Substitutions in a nanobody against a Microcystis DUF4440 protein

The target is a DUF4440 domain-containing protein from Microcystis, possibly just one domain of it. The site is mostly helical, a hydrophobic patch bordered by charged side chains.

Target sequence: MEKFLLKLSHADAPPIQNPQSKMGYSLMESSDHAKIRSVFEEVYPTNVRERDLSAYADMYTKDALWMAPGVPDRSGIAEIVEGFAEQIAQNDIDPIFTAEEIKVMGDFGYVIGISRATIRPKDGSPSRSVKFRALWLMKKEQDVWKISRQIWNNKPE

Starting nanobody: QVQLVESGGGSVQAGGSLRLSCAASGSTSSIFLTGWYRQAPGKQRELVAAIFRNGLTDYADFVKGRFTISRDNAKNTVYLQMNSLKPEDTAVYYCKALVTSKSLRGDVYAYWGQGTQVTVSS

Predicted structure:
């Protein structure tokens, strides 16, 4: 199963399942709804984990607002990238994002979800887990969904 | 290991122009973005404009088209052309570079210049 999920080297769909019911789930999700889910659950956490400043910057609109807990808000891509750089300067961050609600309204949409992250300080201090509640307002620009407003807060266990 | 030296500051009457320069030396190929910041007395340091390695530019809202950031790669120098200057633009202007390390982890470092004073009188 794991090799099948990681490597689909054959053209065949799973042989015993109705292809339309499986494709209905995944191919209809190549819609705007599925694209937003992919940014929230796959693209963003990957860019954080990999410390990829360029890919991180590409996720935001030019006028985005980044509202992190406990620090001043940041506006625009340069400030947002600096905020991200500060977060990863002392830590490796391994997040898992789960979307709970996604709505699409033309070229706008939002996602509400949970983030669970393992924070591994580079100085050898003990790792810790944190949980956040997030709301992202998304905007479609040239057929690409980007983060326009991003707010999150600590969510107690 | 990047060094930044600002120049081009000075005094000017309202409505005038100045061009600031930020000359970079050292491991300049590793610069991901270069930004101009300013700090007026009693205020927090704030972003004015930034230019990314890929040429994307970003401006603070208060700029309103009056300033232009540009780069000369042959000279490793980033410029801030400031037109239509106002008394509220009076501040120390700093250049900052974010540098990506070549390490496997992609660490990021910030380097600052010493600042250059801009004074705009009524």
């Amino acid at each position: 199963m794991e090799k099948f999920l990681l490597k689909l080297s054959h053209a065949d769909a799973p042989p015993i399942q109705n292809p339309q019911s499986k494709m209905g789930y995944s191919l209809m999700e190549s819609s705007d709804h599925a694209k937003i889910r992919s940014v929230f659950e796959e693209v963003y956490p990957t860019n954080v984990r990999e410390r990829d400043l360029s890919a991180y910057a590409d996720m935001y609109t030019k006028d985005a607002l980044w509202m992190a807990p406990g620090v001043p808000d940041r506006s625009g891509i340069a400030e947002i990238v600096e905020g991200f750089a500060e977060q990863i300067a002392q830590n490796d961050i391994d997040p898992i994002f789960t979307a709970e609600e996604i709505k699409v309204m033309g070229d706008f949409g939002y996602v509400i979800g949970i983030s669970r992250a393992t924070i591994r300080p580079k100085d050898g201090s003990p790792s810790r887990s944190v949980k956040f509640r997030a709301l992202w307002l998304m905007k479609k620009e040239q057929d690409v969904w980007k983060i326009s407003r991003q707010i999150w807060n600590n969510k107690p266990e | 290991q990047v060094q930044l030296v600002e120049s081009g500051g000075g005094s000017v009457q309202a409505g005038g122009s100045l061009r600031l320069s930020c000359a970079a030396s050292g491991s300049t190929s590793s610069i991901f973005l270069t930004g101009w910041y300013r700090q007026a007395p009693g205020k927090q340091r704030e972003l004015v404009a930034a230019i990314f390695r890929n040429g994307l530019t970003d401006y603070a809202d208060f700029v309103k088209g009056r300033f232009t950031i540009s780069r000369d790669n042959a000279k490793n120098t980033v410029y801030l052309q400031m037109n239509s200057l106002k008394p509220e633009d009076t501040a120390v202007y700093y250049c900052k570079a974010l540098v990506t390390s070549k390490s496997l982890r992609g660490d990021v470092y910030a380097y600052w210049g010493q600042g250059t004073q801009v004074t705009v009188s009524s």

All structures and binding outcomes here are computed predictions, not measurements. Numbering is sequential along each chain rather than by an antibody scheme, and residues belong to the nanobody unless marked as the target's. Each mutant is made from the current lead, initially the starting design, and compared with it.

1. Here's my read on F52R with R105N: a large predicted loss in affinity. In the lead, F52 in CDR2 lies against target I77 and A78, while R105 in CDR3 pairs with target D92. Burying a charge and removing a salt bridge could both hurt, but the mutant cannot be placed reliably, and neither substitution is kept.

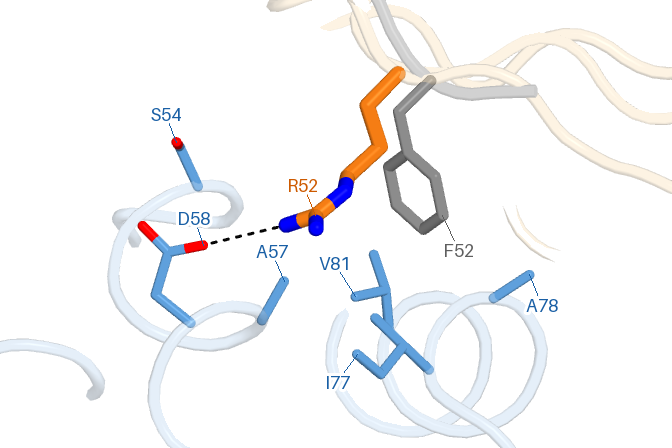
F52R near target I77, A78 and V81, with the old side chain gray, the new one orange and target residues blue. In every panel, a dashed line is a polar contact in that particular model; only those that persist from model to model count as bonds in the text.

2. In the K96D and R105N mutant, predicted recognition of the target is far poorer than in the current lead, which stays. K96 in CDR3 forms a salt bridge with target E82, so an aspartate would plausibly be repelled. No dependable pose emerges, and R105N may share the blame.

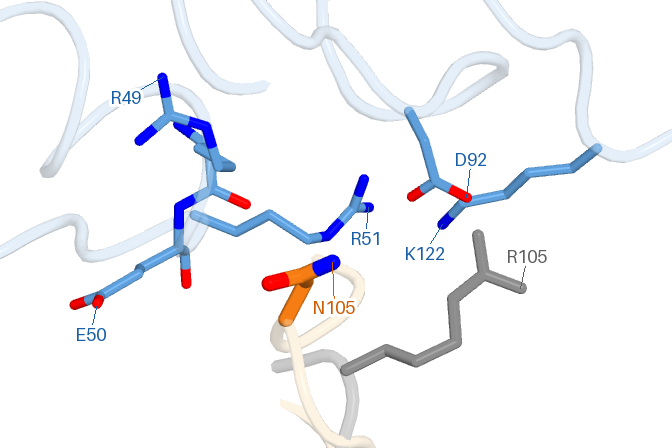
R105N overlaid on the earlier pose, near target E50, R51 and D92.

3. With L33E and F52W, predicted affinity falls sharply, and both are dropped. L33 in CDR1 has no consistent contact in the lead, whereas F52 meets target I77 and A78. Tryptophan may be too bulky there, or glutamate unwelcome near a hydrophobic surface, but the mutant's placement is too uncertain to tell.

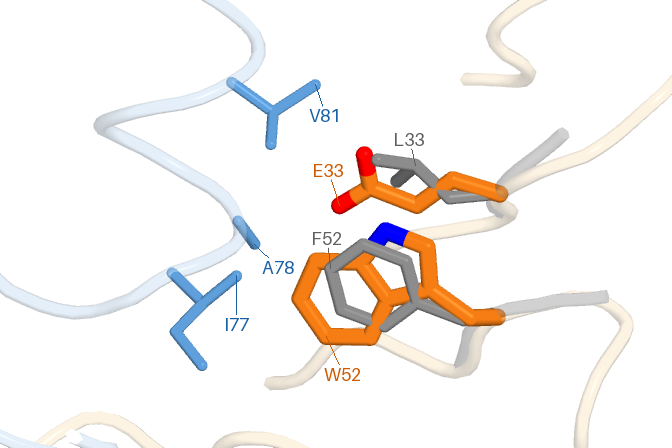
F52W and L33E overlaid on the earlier pose, near target I77, A78 and V81.

4. V99T with S103G, compared with the current lead, produces tighter predicted binding, and this mutant takes over. Neither CDR3 position touches the target steadily, before or after. Nearby, R105 trades its salt bridge to target D92 for packing against target E50, and V108 reaches target I88. I suspect an indirect adjustment of the loop, though I cannot credit either substitution alone.

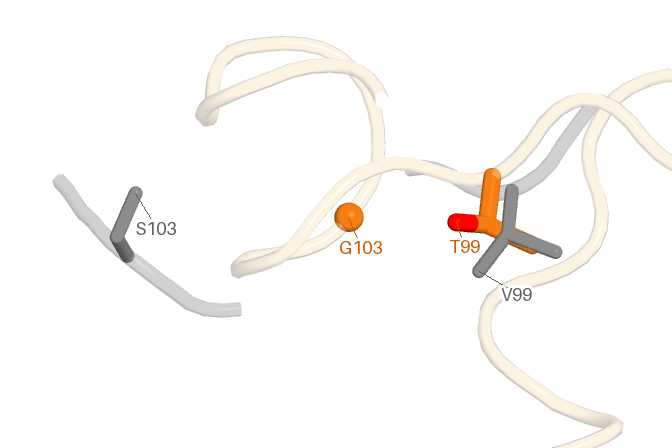
V99T and S103G, with no target residue close enough to be drawn.

5. Owing to F32Y and L33I, the modelled complex weakens greatly, so the lead stands. F32 in CDR1 spans target L53, S54 and V81, but tyrosine keeps only the first, perhaps because its hydroxyl fits poorly there. Residue 33 shifts from target A78, which it touches in this lead, to target V81. L98 also loses target A85, and R105 its packing against target E50.

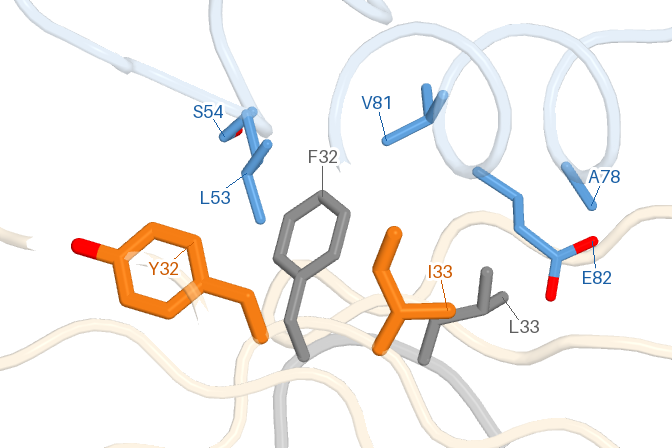
F32Y and L33I near target L53, S54, A78 and V81.

6. My read on D58M with R105K is a steep drop in predicted affinity, and neither is retained. D58 in CDR2 hydrogen-bonds to the backbone of target I77 and A78, a job methionine is ill suited for. R105 in this lead pairs with target E50 and D52. Losing the backbone anchor seems the likelier cause, although the mutant has no trustworthy pose to confirm it.

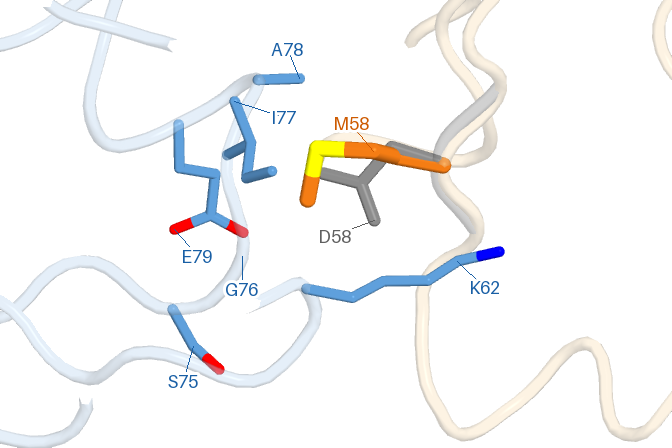
D58M overlaid on the earlier pose, near target G76, I77 and A78.

7. In the F52L and D107F mutant, modelled recognition is much poorer, leaving the lead unchanged. Leucine removes the ring lying against target I77, A78 and V81, and phenylalanine removes the CDR3 charge that pairs with target R51 and K122. Either could explain why no convincing bound position appears.

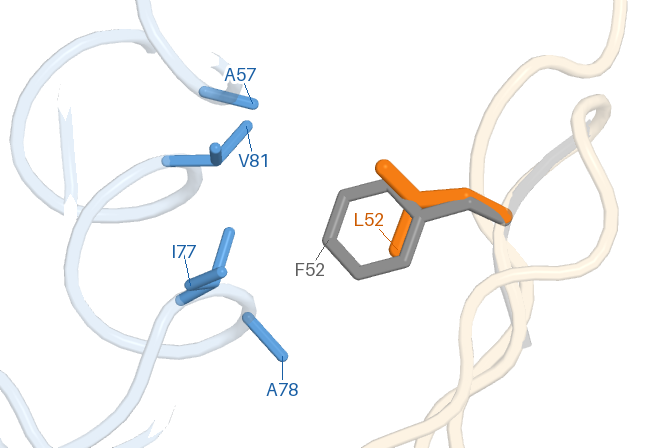
F52L overlaid on the earlier pose, near target I77, A78 and V81.

8. With L33M and D107E, predicted affinity holds about steady, and the lead is not replaced. Methionine keeps leucine's contact with target A78 and extends to target E82. Glutamate preserves the salt bridges to target R51 and K122, suggesting that charge matters more than length at 107.

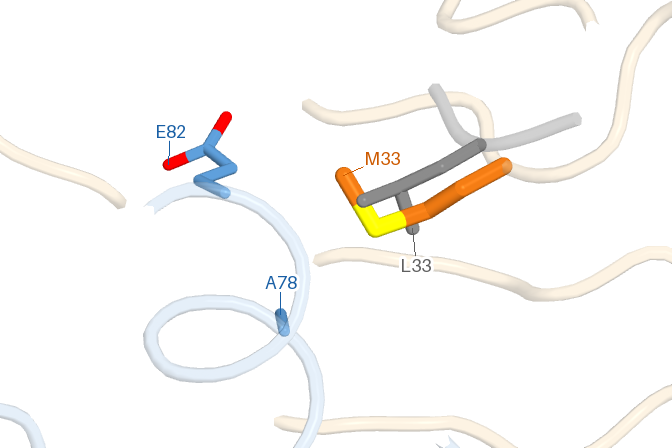
L33M near target A78 and E82.

9. T100Q with D107E produces tighter predicted binding than the current lead, and both are carried forward. Q100 in CDR3 retains threonine's packing against target L53 and adds a hydrogen bond to the backbone of target R51. E107 keeps the same partners as aspartate. Since D107E also appeared in the neutral mutant 8, glutamine's longer reach is the likelier explanation, though it is never tested alone.

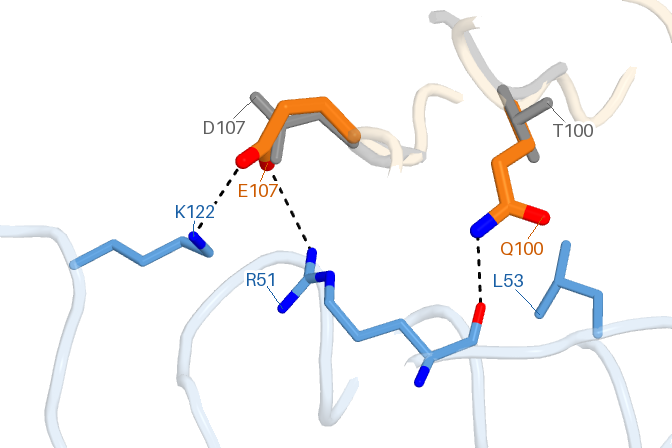
D107E and T100Q near target R51, L53 and K122.

10. Owing to F52L and L98D, the predicted complex weakens severely, and both are discarded. The nanobody sits differently, with residue 52 leaving target I77 and A78 for target L53. Residue 98 in CDR3 gives up target A85 and hydrogen-bonds to target S54, but lies near the like charge of target D58. Lost hydrophobic packing and repulsion probably outweigh the new bond.

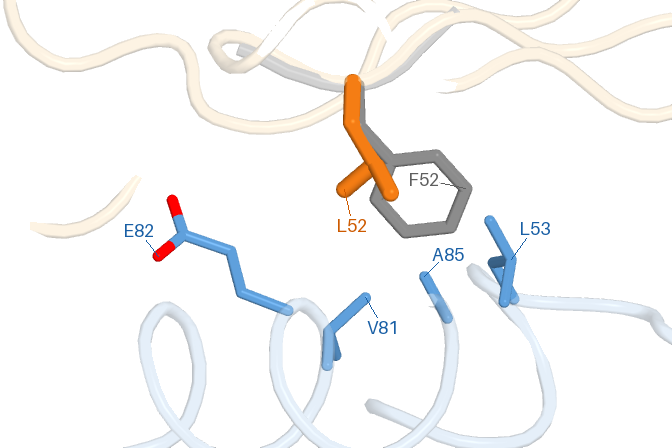
F52L with the old binder overlaid on the new pose, near target L53, V81, E82 and A85.

11. Here's my read on L56Y with K102A: a predicted gain in affinity, making this the current lead. L56 in CDR2 has no stable partner, whereas tyrosine rests against target K62 and I77. Position 102 in CDR3 makes no steady contact either way. G106 gains a backbone hydrogen bond to target R51, T57 loses its own to target K62, and L33 moves from target A78 to V81. The ring's added packing is a plausible cause, but the substitutions are not separated.

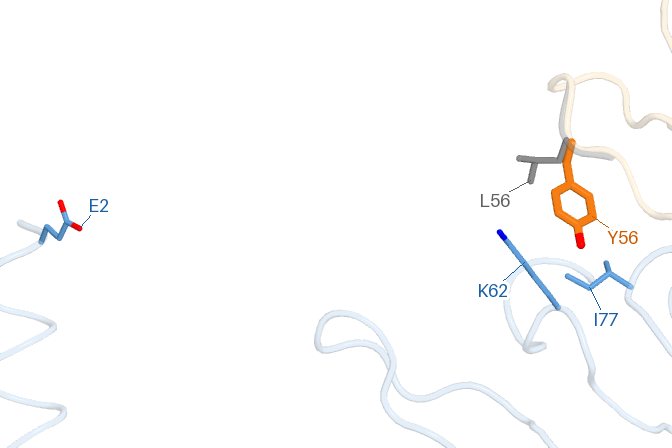
L56Y near target K62 and I77.

12. In the F32V and R105K mutant, predicted recognition is poorer, and the lead holds. The smaller valine touches target L53 but misses target S54 and V81. Lysine still lies along target E50 and R51, yet lacks arginine's hydrogen bond to the target R49 backbone and its salt bridge to target D92, present again in this lead. The L33 and G106 contacts also disappear. Both replacements may simply lack reach.

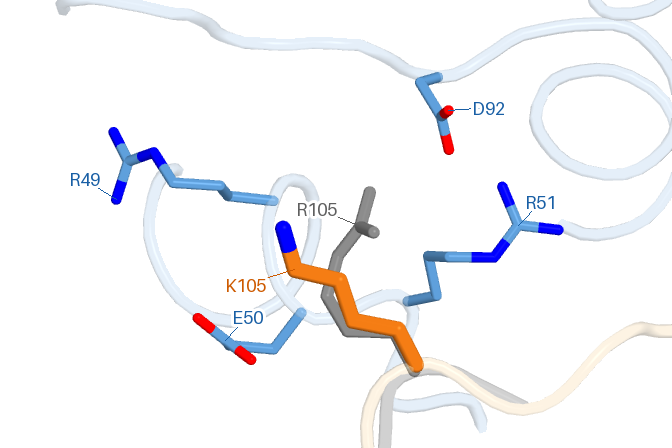
R105K near target R49, E50, R51 and D92.

13. With Y56R and L104S, expected affinity is essentially unchanged, and neither is adopted. Arginine stays against target I77 and exchanges packing on target K62 for a salt bridge to target D58, possibly an even trade. In CDR3, S104 only grazes target E50, where leucine had no steady contact.

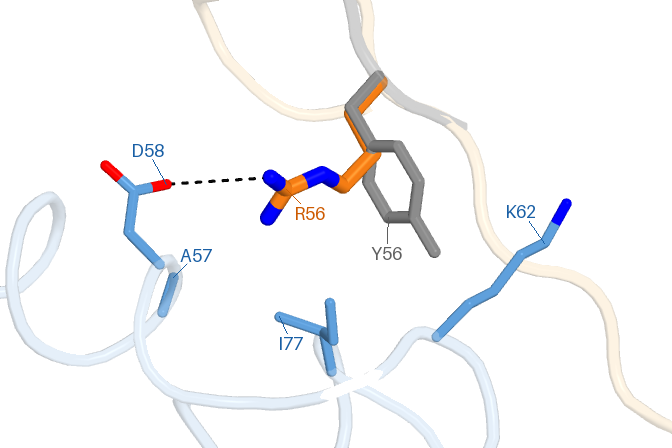
Y56R near target D58, K62 and I77.

14. F32Y with L98N produces much looser predicted binding than the current lead, which remains. Tyrosine again keeps only target L53. Asparagine hydrogen-bonds to target E82 but surrenders leucine's packing against target L53 and A85, while L33 loses target V81 and V108 loses target A85. A polar bond seems poor compensation for that hydrophobic contact.

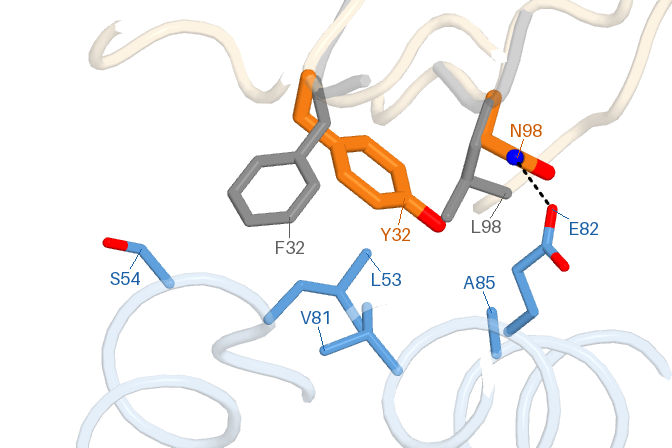
F32Y and L98N near target L53, V81, E82 and A85.

15. After T99V and G106R, the modelled complex stays about as strong as before, and the lead is kept. Residue 99 still has no steady contact. R106 replaces glycine's bond to target R51 with one to the target E50 backbone, lies against target R51 and D52, and pairs with the latter. Meanwhile R105 loses its packing and approaches the like charge of target K122, and L33 loses target V81, which may cancel the gains.

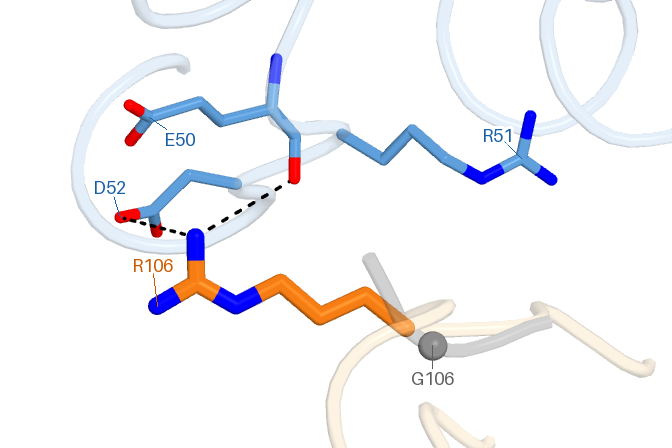
G106R near target E50, R51 and D52.

The best design is mutant 11, which carries L56Y, V99T, T100Q, K102A, S103G and D107E and is predicted to bind far better than the start.

Final sequence: QVQLVESGGGSVQAGGSLRLSCAASGSTSSIFLTGWYRQAPGKQRELVAAIFRNGYTDYADFVKGRFTISRDNAKNTVYLQMNSLKPEDTAVYYCKALTQSAGLRGEVYAYWGQGTQVTVSS

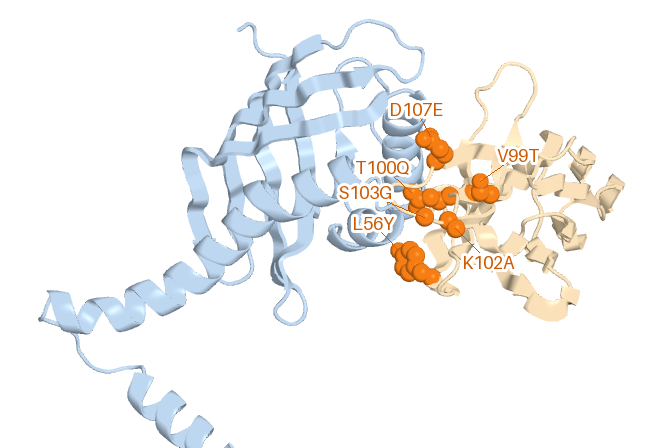
The final complex, with the target pale blue, the binder pale orange and side chains that differ from the start as orange spheres.

For this target, the predictions favor hydrophobic coverage of its helices: F32 against target L53 and V81, F52 against target I77 and A78, and L98 and V108 around target A85. Polar anchors surround that patch. D58 holds the backbone of target I77 and A78, Y37 and K96 engage target E82, R105 reaches target R49 and D92, and either acid at 107 pairs with target R51 and K122. At the edges, the favored designs have glutamine at 100 and tyrosine or arginine at 56.

The predictions disfavor replacing either phenylalanine, making 98 polar, reversing the charge at 96, removing the acid at 58 or 107, and shortening R105. Because the substitutions all come in pairs, each of these single-position preferences remains an inference.